# Nanobody substitutions at the interface with a DUF3263 protein

The target was a DUF3263 domain-containing protein from Actinomycetes. Its binding site comprised helical surfaces and a short loop, with hydrophobic side chains lying among charged and polar ones.

Target sequence: MAELTDRDRAVLELESRGWRTAGAKEQAIRQELGISATRYYQLLGALLDRPEALAHAPVLVNRLRRVRQSRRDARQ

Starting nanobody (VHH) sequence: QVQLQESGGGLVQPGGSLRLSCAASGFTFGAHIMSWVRQAPEKGLEWVSTIDAFGDSTFYKDSVKGRFTVSRDNAKNTLYLQMNSLKPEDAAQYYCARTRMTPTDPSVIRILLRGQGTQVTVSS

Backbone model:
């Protein structure tokens, strides 16, 4: 069974905060984690499909899955 | 109970090597950027190196590039600095620090926490 790493939990924690703007979040990603927004979203996207992430942060993960599905639907 | 404890300093001849370690406790080490800074007598704090929270990217002051290597082992909550080809101007108290980067310039950091330091002395 693949447990969440400290990296995985850091991504979920940062995502869980109330961000006023995408720019503010992306600055915090750079300032606090030291990685690019592109890298962060790659990690977040991989997390959304993992049952361990759903178990850890069910409200957040379910909300993000709905947002992802809505964006996929809008492209059709 | 948040602590950073540096070790591995000592006396070395020019051209020698030292490996510094920093043991972290009381916080989630793998969620934070870590940096090495140093201070020589009667000088200000000088940034040396930074490593991102995940160990993917490293950054160095120009004068130490190619000689120093920062690394981390998040499973052991430990930050490292391998120092090769040491010069007299590298002599300083070296501090491990939990930091935040300036978004546009990784050489400009904000120190959130630092340890007591470990002394590096370089003499002929």
């Amino acid at each position: 069974m693949a447990e969440l790493t400290d990296r995985d939990r850091a991504v979920l924690e940062l995502e869980s905060r109330g961000w006023r703007t995408a720019g503010a979040k992306e600055q915090a990603i750079r300032q606090e984690l030291g990685i690019s927004a592109t890298r962060y979203y790659q990690l977040l996207g991989a997390l959304l499909d993992r049952p361990e992430a759903l178990a850890h942060a069910p409200v957040l993960v379910n909300r993000l899955r709905r947002v992802r599905q809505s964006r996929r639907d809008a492209r059709q | 109970q948040v602590q950073l404890q540096e070790s591995g300093g000592g006396l070395v001849q020019p051209g020698g090597s030292l490996r510094l370690s920093c043991a972290a406790s009381g916080f989630t080490f793998g969620a934070h950027i870590m940096s090495w800074v140093r201070q020589a007598p009667e000088k200000g704090l000088e940034w040396v190196s930074t490593i991102d929270a995940f160990g993917d990217s490293t950054f160095y002051k120009d004068s130490v590039k190619g000689r120093f290597t920062v690394s981390r082992d998040n499973a052991k909550n430990t930050l490292y600095l391998q120092m090769n080809s040491l010069k007299p101007e590298d002599a300083a108290q070296y501090y491990c620090a939990r930091t935040r980067m300036t978004p546009t310039d990784p050489s400009v950091i904000r120190i959130l926490l630092r340890g007591q330091g470990t002394q590096v002395t370089v003499s002929s």

All structures and binding outcomes were computed predictions, and none was measured experimentally. Residues were numbered sequentially along each chain, without an antibody numbering scheme. Each mutant was compared with its parent, the best design up to that point.

## CDR contacts around target residues Q27 to G34

The first mutant combined F to L at position 59 in CDR2 with P to A at position 103 in CDR3. F59 had grazed target R30, and P103 had rested against target Q27 and Q31. Predicted affinity decreased. No reliable pose was obtained, and the effects of the two substitutions could not be separated.

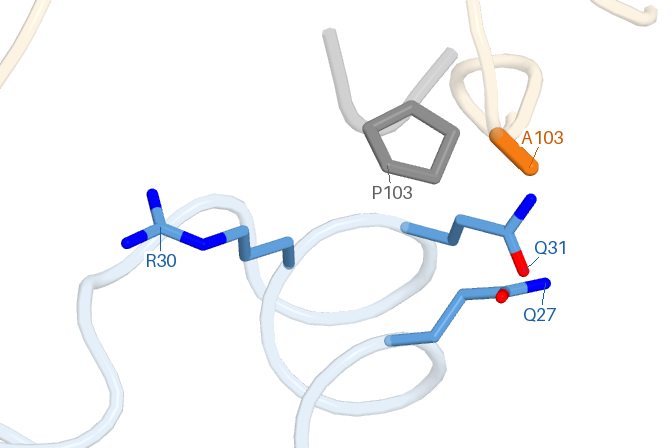
P to A at position 103, with the old side chain gray, the new one orange and target Q27, R30 and Q31 blue. Here and below, any dashes link polar atoms that lie close in one sampled model; some don't hold up in repeat predictions, and the text doesn't count them.

A to I at position 53 altered a CDR2 residue that lay against target L33 and shared a backbone hydrogen bond with it. The mutant was a poorer predicted binder and could not be placed with confidence. A bulky, branched side chain may have prevented the two backbones from approaching closely.

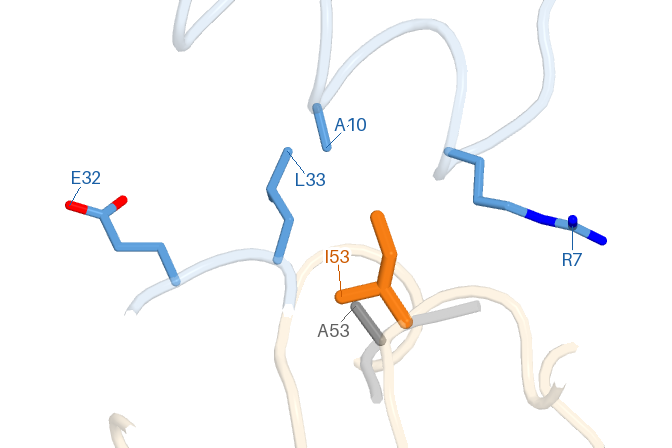
A to I at position 53, beside target R7, A10, E32 and L33.

I to L at position 33 in CDR1 was paired with M to D at position 101 in CDR3. Binder I33 had contacted target E32, L33 and G34, while M101 had touched target G34 and formed a backbone hydrogen bond with target Q31. The pair came out behind in the prediction, with an uncertain pose. Either leucine's different shape or aspartate's charge could have been responsible.

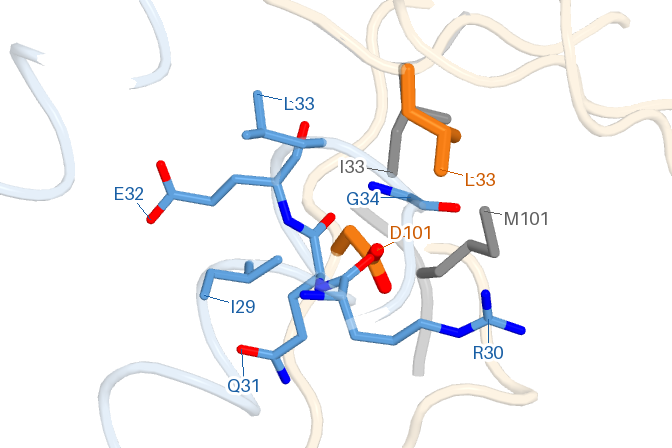
I to L at position 33 and M to D at position 101, overlaid on the parent's pose near target I29 to G34.

The next mutant carried A to D at position 31 in CDR1 and M to Q at position 101. Binder A31 had only brushed target A10, E32 and L33, whereas M101 had engaged target Q31 and G34. Predicted binding was reduced, and no dependable complex emerged. Both substitutions added polarity, but this mutant alone could not show which mattered.

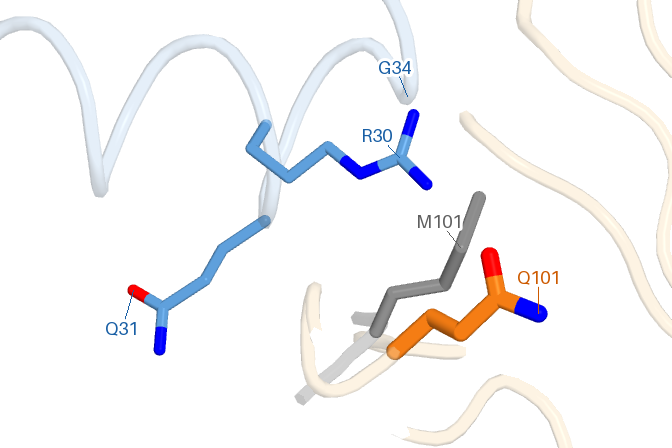
M to Q at position 101 in the double mutant, near target R30, Q31 and G34.

M to E at position 101 was tested alone, placing an acid where methionine had met target Q31 and G34. This mutant was expected to be a weaker binder. Its contacts were unresolved, but a carboxylate would plausibly be costly to withdraw from water, particularly near the acidic target E32.

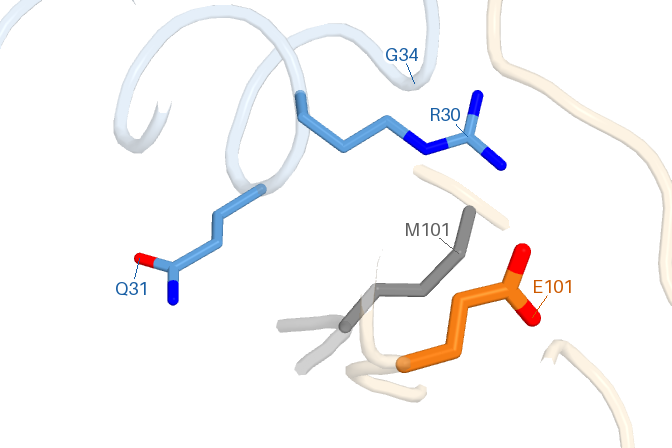
M to E at position 101, with target R30, Q31 and G34.

M to Q at position 101, also alone, offered target Q31 and G34 a neutral side chain of similar length. Predicted affinity decreased, again without a trustworthy pose. Charge alone therefore seemed unlikely to explain the glutamate result, and the position appeared to favor methionine's nonpolar character.

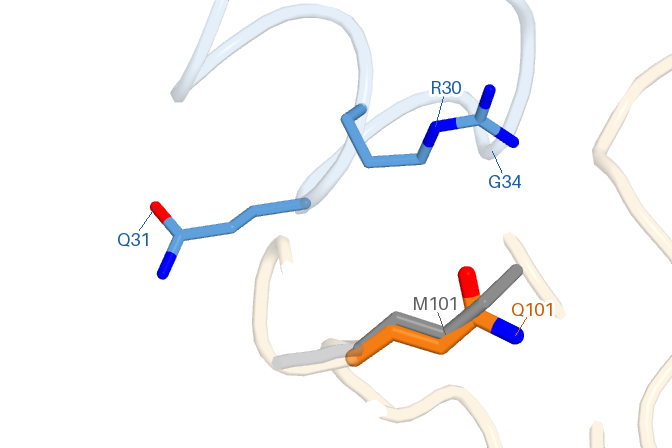
M to Q at position 101 alone, with target R30, Q31 and G34.

## The target loop and its hydrophobic neighbors

With the starting design still the parent, D to G at position 52 removed a CDR2 side chain that had pressed against target G34 and I35. Predicted binding was improved, and this mutant became the parent. G52 made only faint contact with target L33 and G34, but binder F54 gained contact with target A10, and binder S57 formed a hydrogen bond to the target G34 backbone. Removing the aspartate probably let neighboring CDR2 residues settle closer.

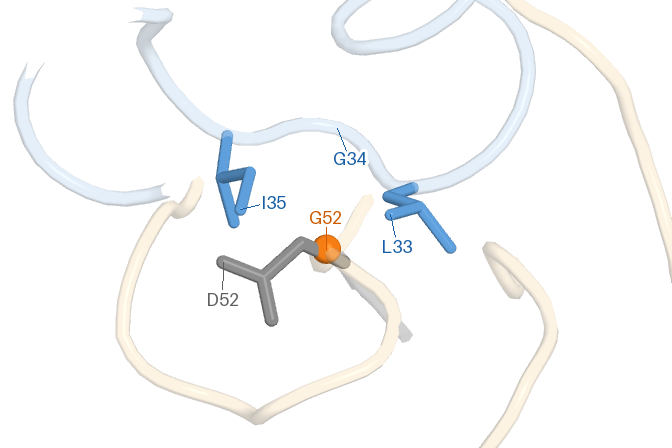
D to G at position 52, beside target L33, G34 and I35.

F to Y at position 54 was combined with M to Y at position 101. F54 had nestled among target R7, A10, V11, L33, I35 and L43. In this parent, M101 had contacted target R30 and kept its backbone bond to Q31. Predicted affinity decreased sharply, and the pose was unreliable. A tyrosine hydroxyl may have suited the largely nonpolar surroundings of position 54 poorly, although the ring at 101 could equally have caused the loss.

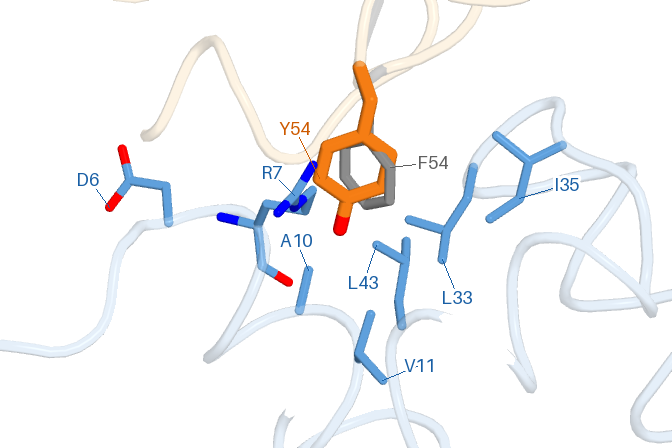
F to Y at position 54, overlaid on the parent's pose among target D6, R7, A10, V11, L33, I35 and L43.

I to W at position 33 enlarged the binder side chain lying across target E32, L33 and G34. The mutant came out far behind in the prediction, with no convincing placement. The indole ring was probably too large for the space beside the target loop.

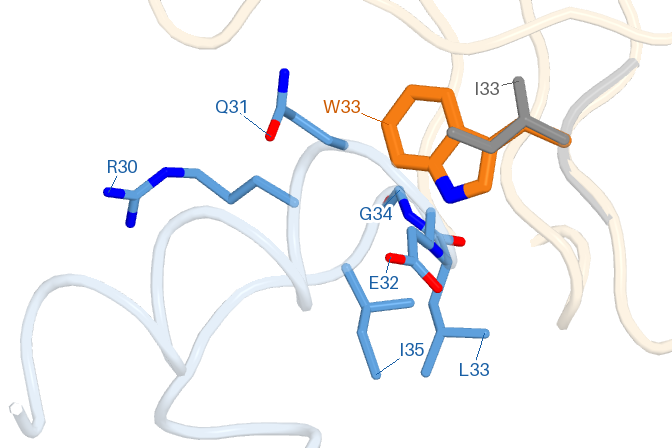
I to W at position 33, overlaid on the parent's pose beside target R30 to I35.

I to K at position 33 and M to D at position 101 introduced two charges. The isoleucine had covered target E32 to G34, and the methionine had met target R30 and Q31. The result was a much poorer predicted binder whose contacts could not be assigned. Any attraction between lysine and target E32 apparently failed to offset the replacement of two nonpolar side chains.

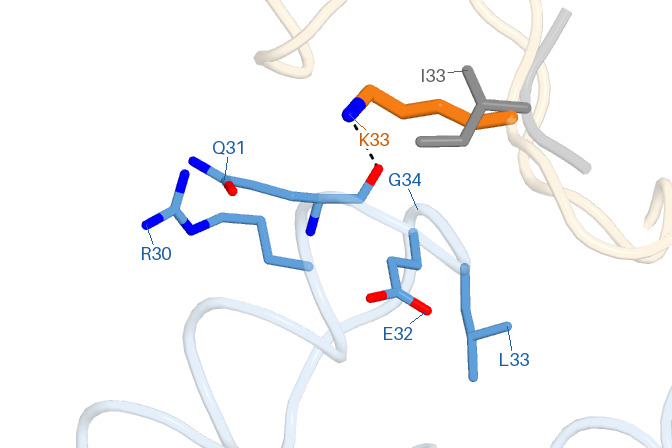
I to K at position 33, near target R30 to G34.

## Polar edges of the site and adjoining CDR residues

D to E at position 56 in CDR2 was made together with P to A at position 103. D56 had formed a salt bridge with target R39, and P103 had leaned on target Q27 and Q31. Predicted affinity increased, and both substitutions were carried forward. E56 bridged target R7 as well as R39, A103 kept only a light touch on target Q31, and binder R100 gained a hydrogen bond to that glutamine. Glutamate's longer reach was a plausible explanation, though neither substitution was tested alone.

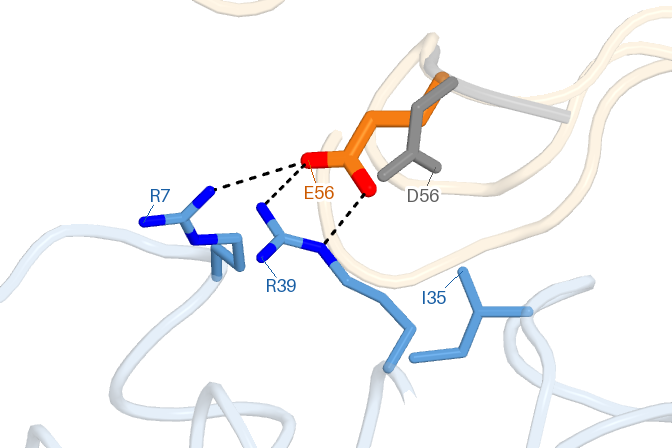
D to E at position 56, with target R7, I35 and R39.

In CDR1, T to N at position 28 accompanied I to T at position 33. T28 had rested on target D6, and binder I33 on target E32, L33 and G34. Predicted binding was greatly reduced, leaving no credible pose. Threonine kept isoleucine's branching but offered less nonpolar surface, which may have mattered, as may the change at 28.

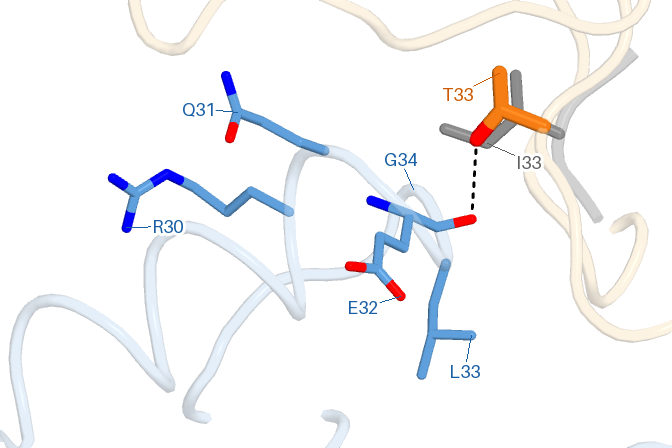
I to T at position 33, beside target R30 to G34.

Another CDR1 mutant combined T to S at position 28 with A to S at position 31. T28 had contacted target D6, while A31 had skimmed target A10, E32 and L33. It was expected to be a weaker binder than the parent. S28 scarcely reached target D6, and S31 made marginal contacts with target D6, A10, E32 and L33. Losing threonine's methyl group may have loosened the packing, with little compensation from the new hydroxyl at 31.

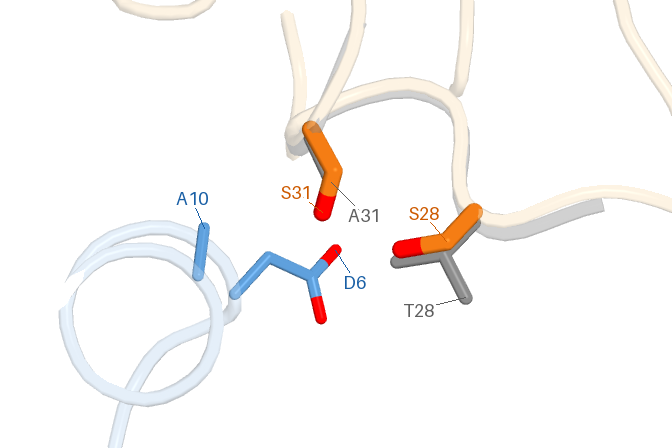
T to S at position 28 and A to S at position 31, with target D6 and A10.

S to N at position 57 replaced the CDR2 serine that was hydrogen-bonded to the target G34 backbone. Predicted binding was essentially unchanged, and the parent was retained. N57 lacked that bond and only grazed target G34 and I35, suggesting that the bond contributed little by itself.

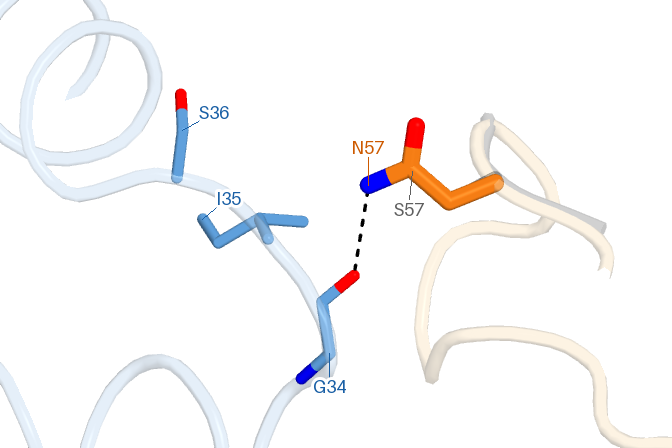
S to N at position 57, near target G34, I35 and S36.

## CDR3 against target Q31 and E32

M to H at position 101 changed a residue that, in this parent, lay against target Q31 and bonded to it through the backbone. Predicted affinity decreased steeply, and the binding geometry was uncertain. A rigid, polar ring probably could not fit as flexible, nonpolar methionine had, consistent with the earlier substitutions here.

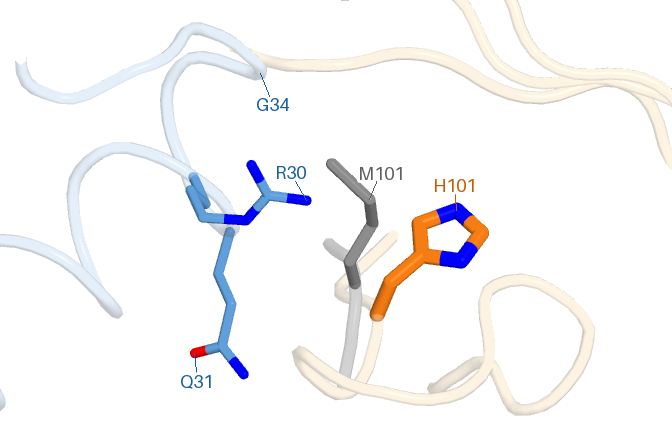
M to H at position 101, with target R30, Q31 and G34.

R to K at position 100 was paired with T to S at position 102. Both original residues had formed hydrogen bonds with target Q31, T102 through its backbone. The mutant came out ahead in the prediction, and both substitutions were kept. K100 lay against target E32 and formed a salt bridge with it, as R100 had in the starting design. S102 only brushed target Q31, and binder M101 lost a hydrogen bond to that residue while retaining the backbone-to-backbone one. The restored charge pair may have outweighed these losses, but the substitutions were not tested separately.

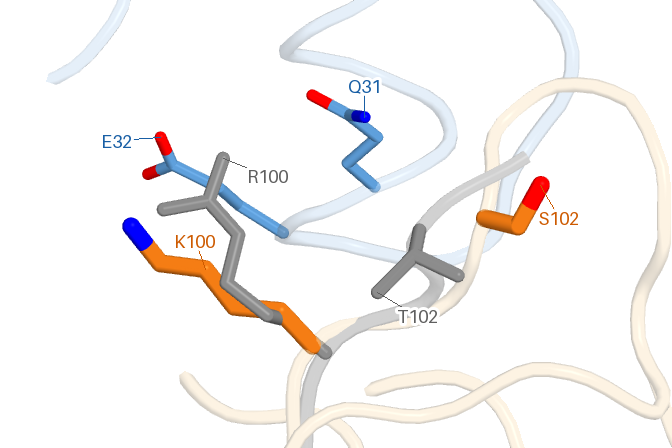
R to K at position 100 and T to S at position 102, with target Q31 and E32.

## The whole interface

That mutant was the best design overall and a far better predicted binder than the start, with a confidently modelled interface. Its accumulated substitutions gave it G52, E56, K100, S102 and A103.

Final sequence: QVQLQESGGGLVQPGGSLRLSCAASGFTFGAHIMSWVRQAPEKGLEWVSTIGAFGESTFYKDSVKGRFTVSRDNAKNTLYLQMNSLKPEDAAQYYCARTKMSATDPSVIRILLRGQGTQVTVSS

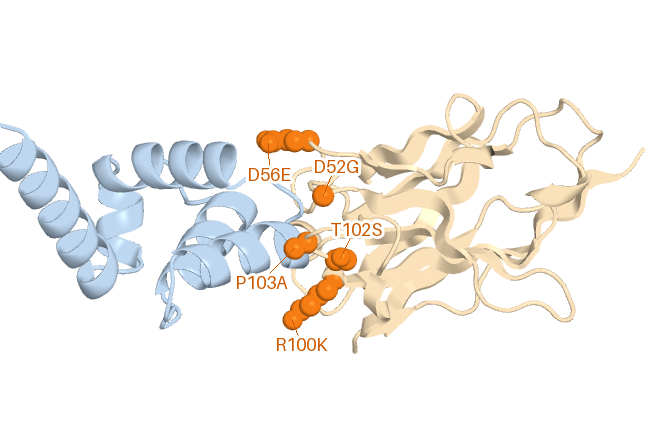
The final complex, with the target pale blue, the binder pale orange and side chains differing from the start as orange spheres.

The predictions favored a nonpolar center on the binder: F54 in the patch around target L33, I35 and L43, I33 across target E32 to G34, and flexible M101, whose backbone bonded to target Q31. They also favored small residues beside the target loop, namely glycine at 52 and alanine at 53, the latter backbone-bonded to target L33.

Around this center, the preferred design placed a long acidic side chain at 56 between target R7 and R39, lysine at 100 against target E32, and threonine at 28 against target D6. Binder position 57 accepted serine or asparagine. The predictions argued against added bulk at binder positions 33 and 53 and against polar or charged residues at 101. Polar residues at 31 and 33 and tyrosine at 54 also appeared unfavorable, although that evidence came only from paired substitutions.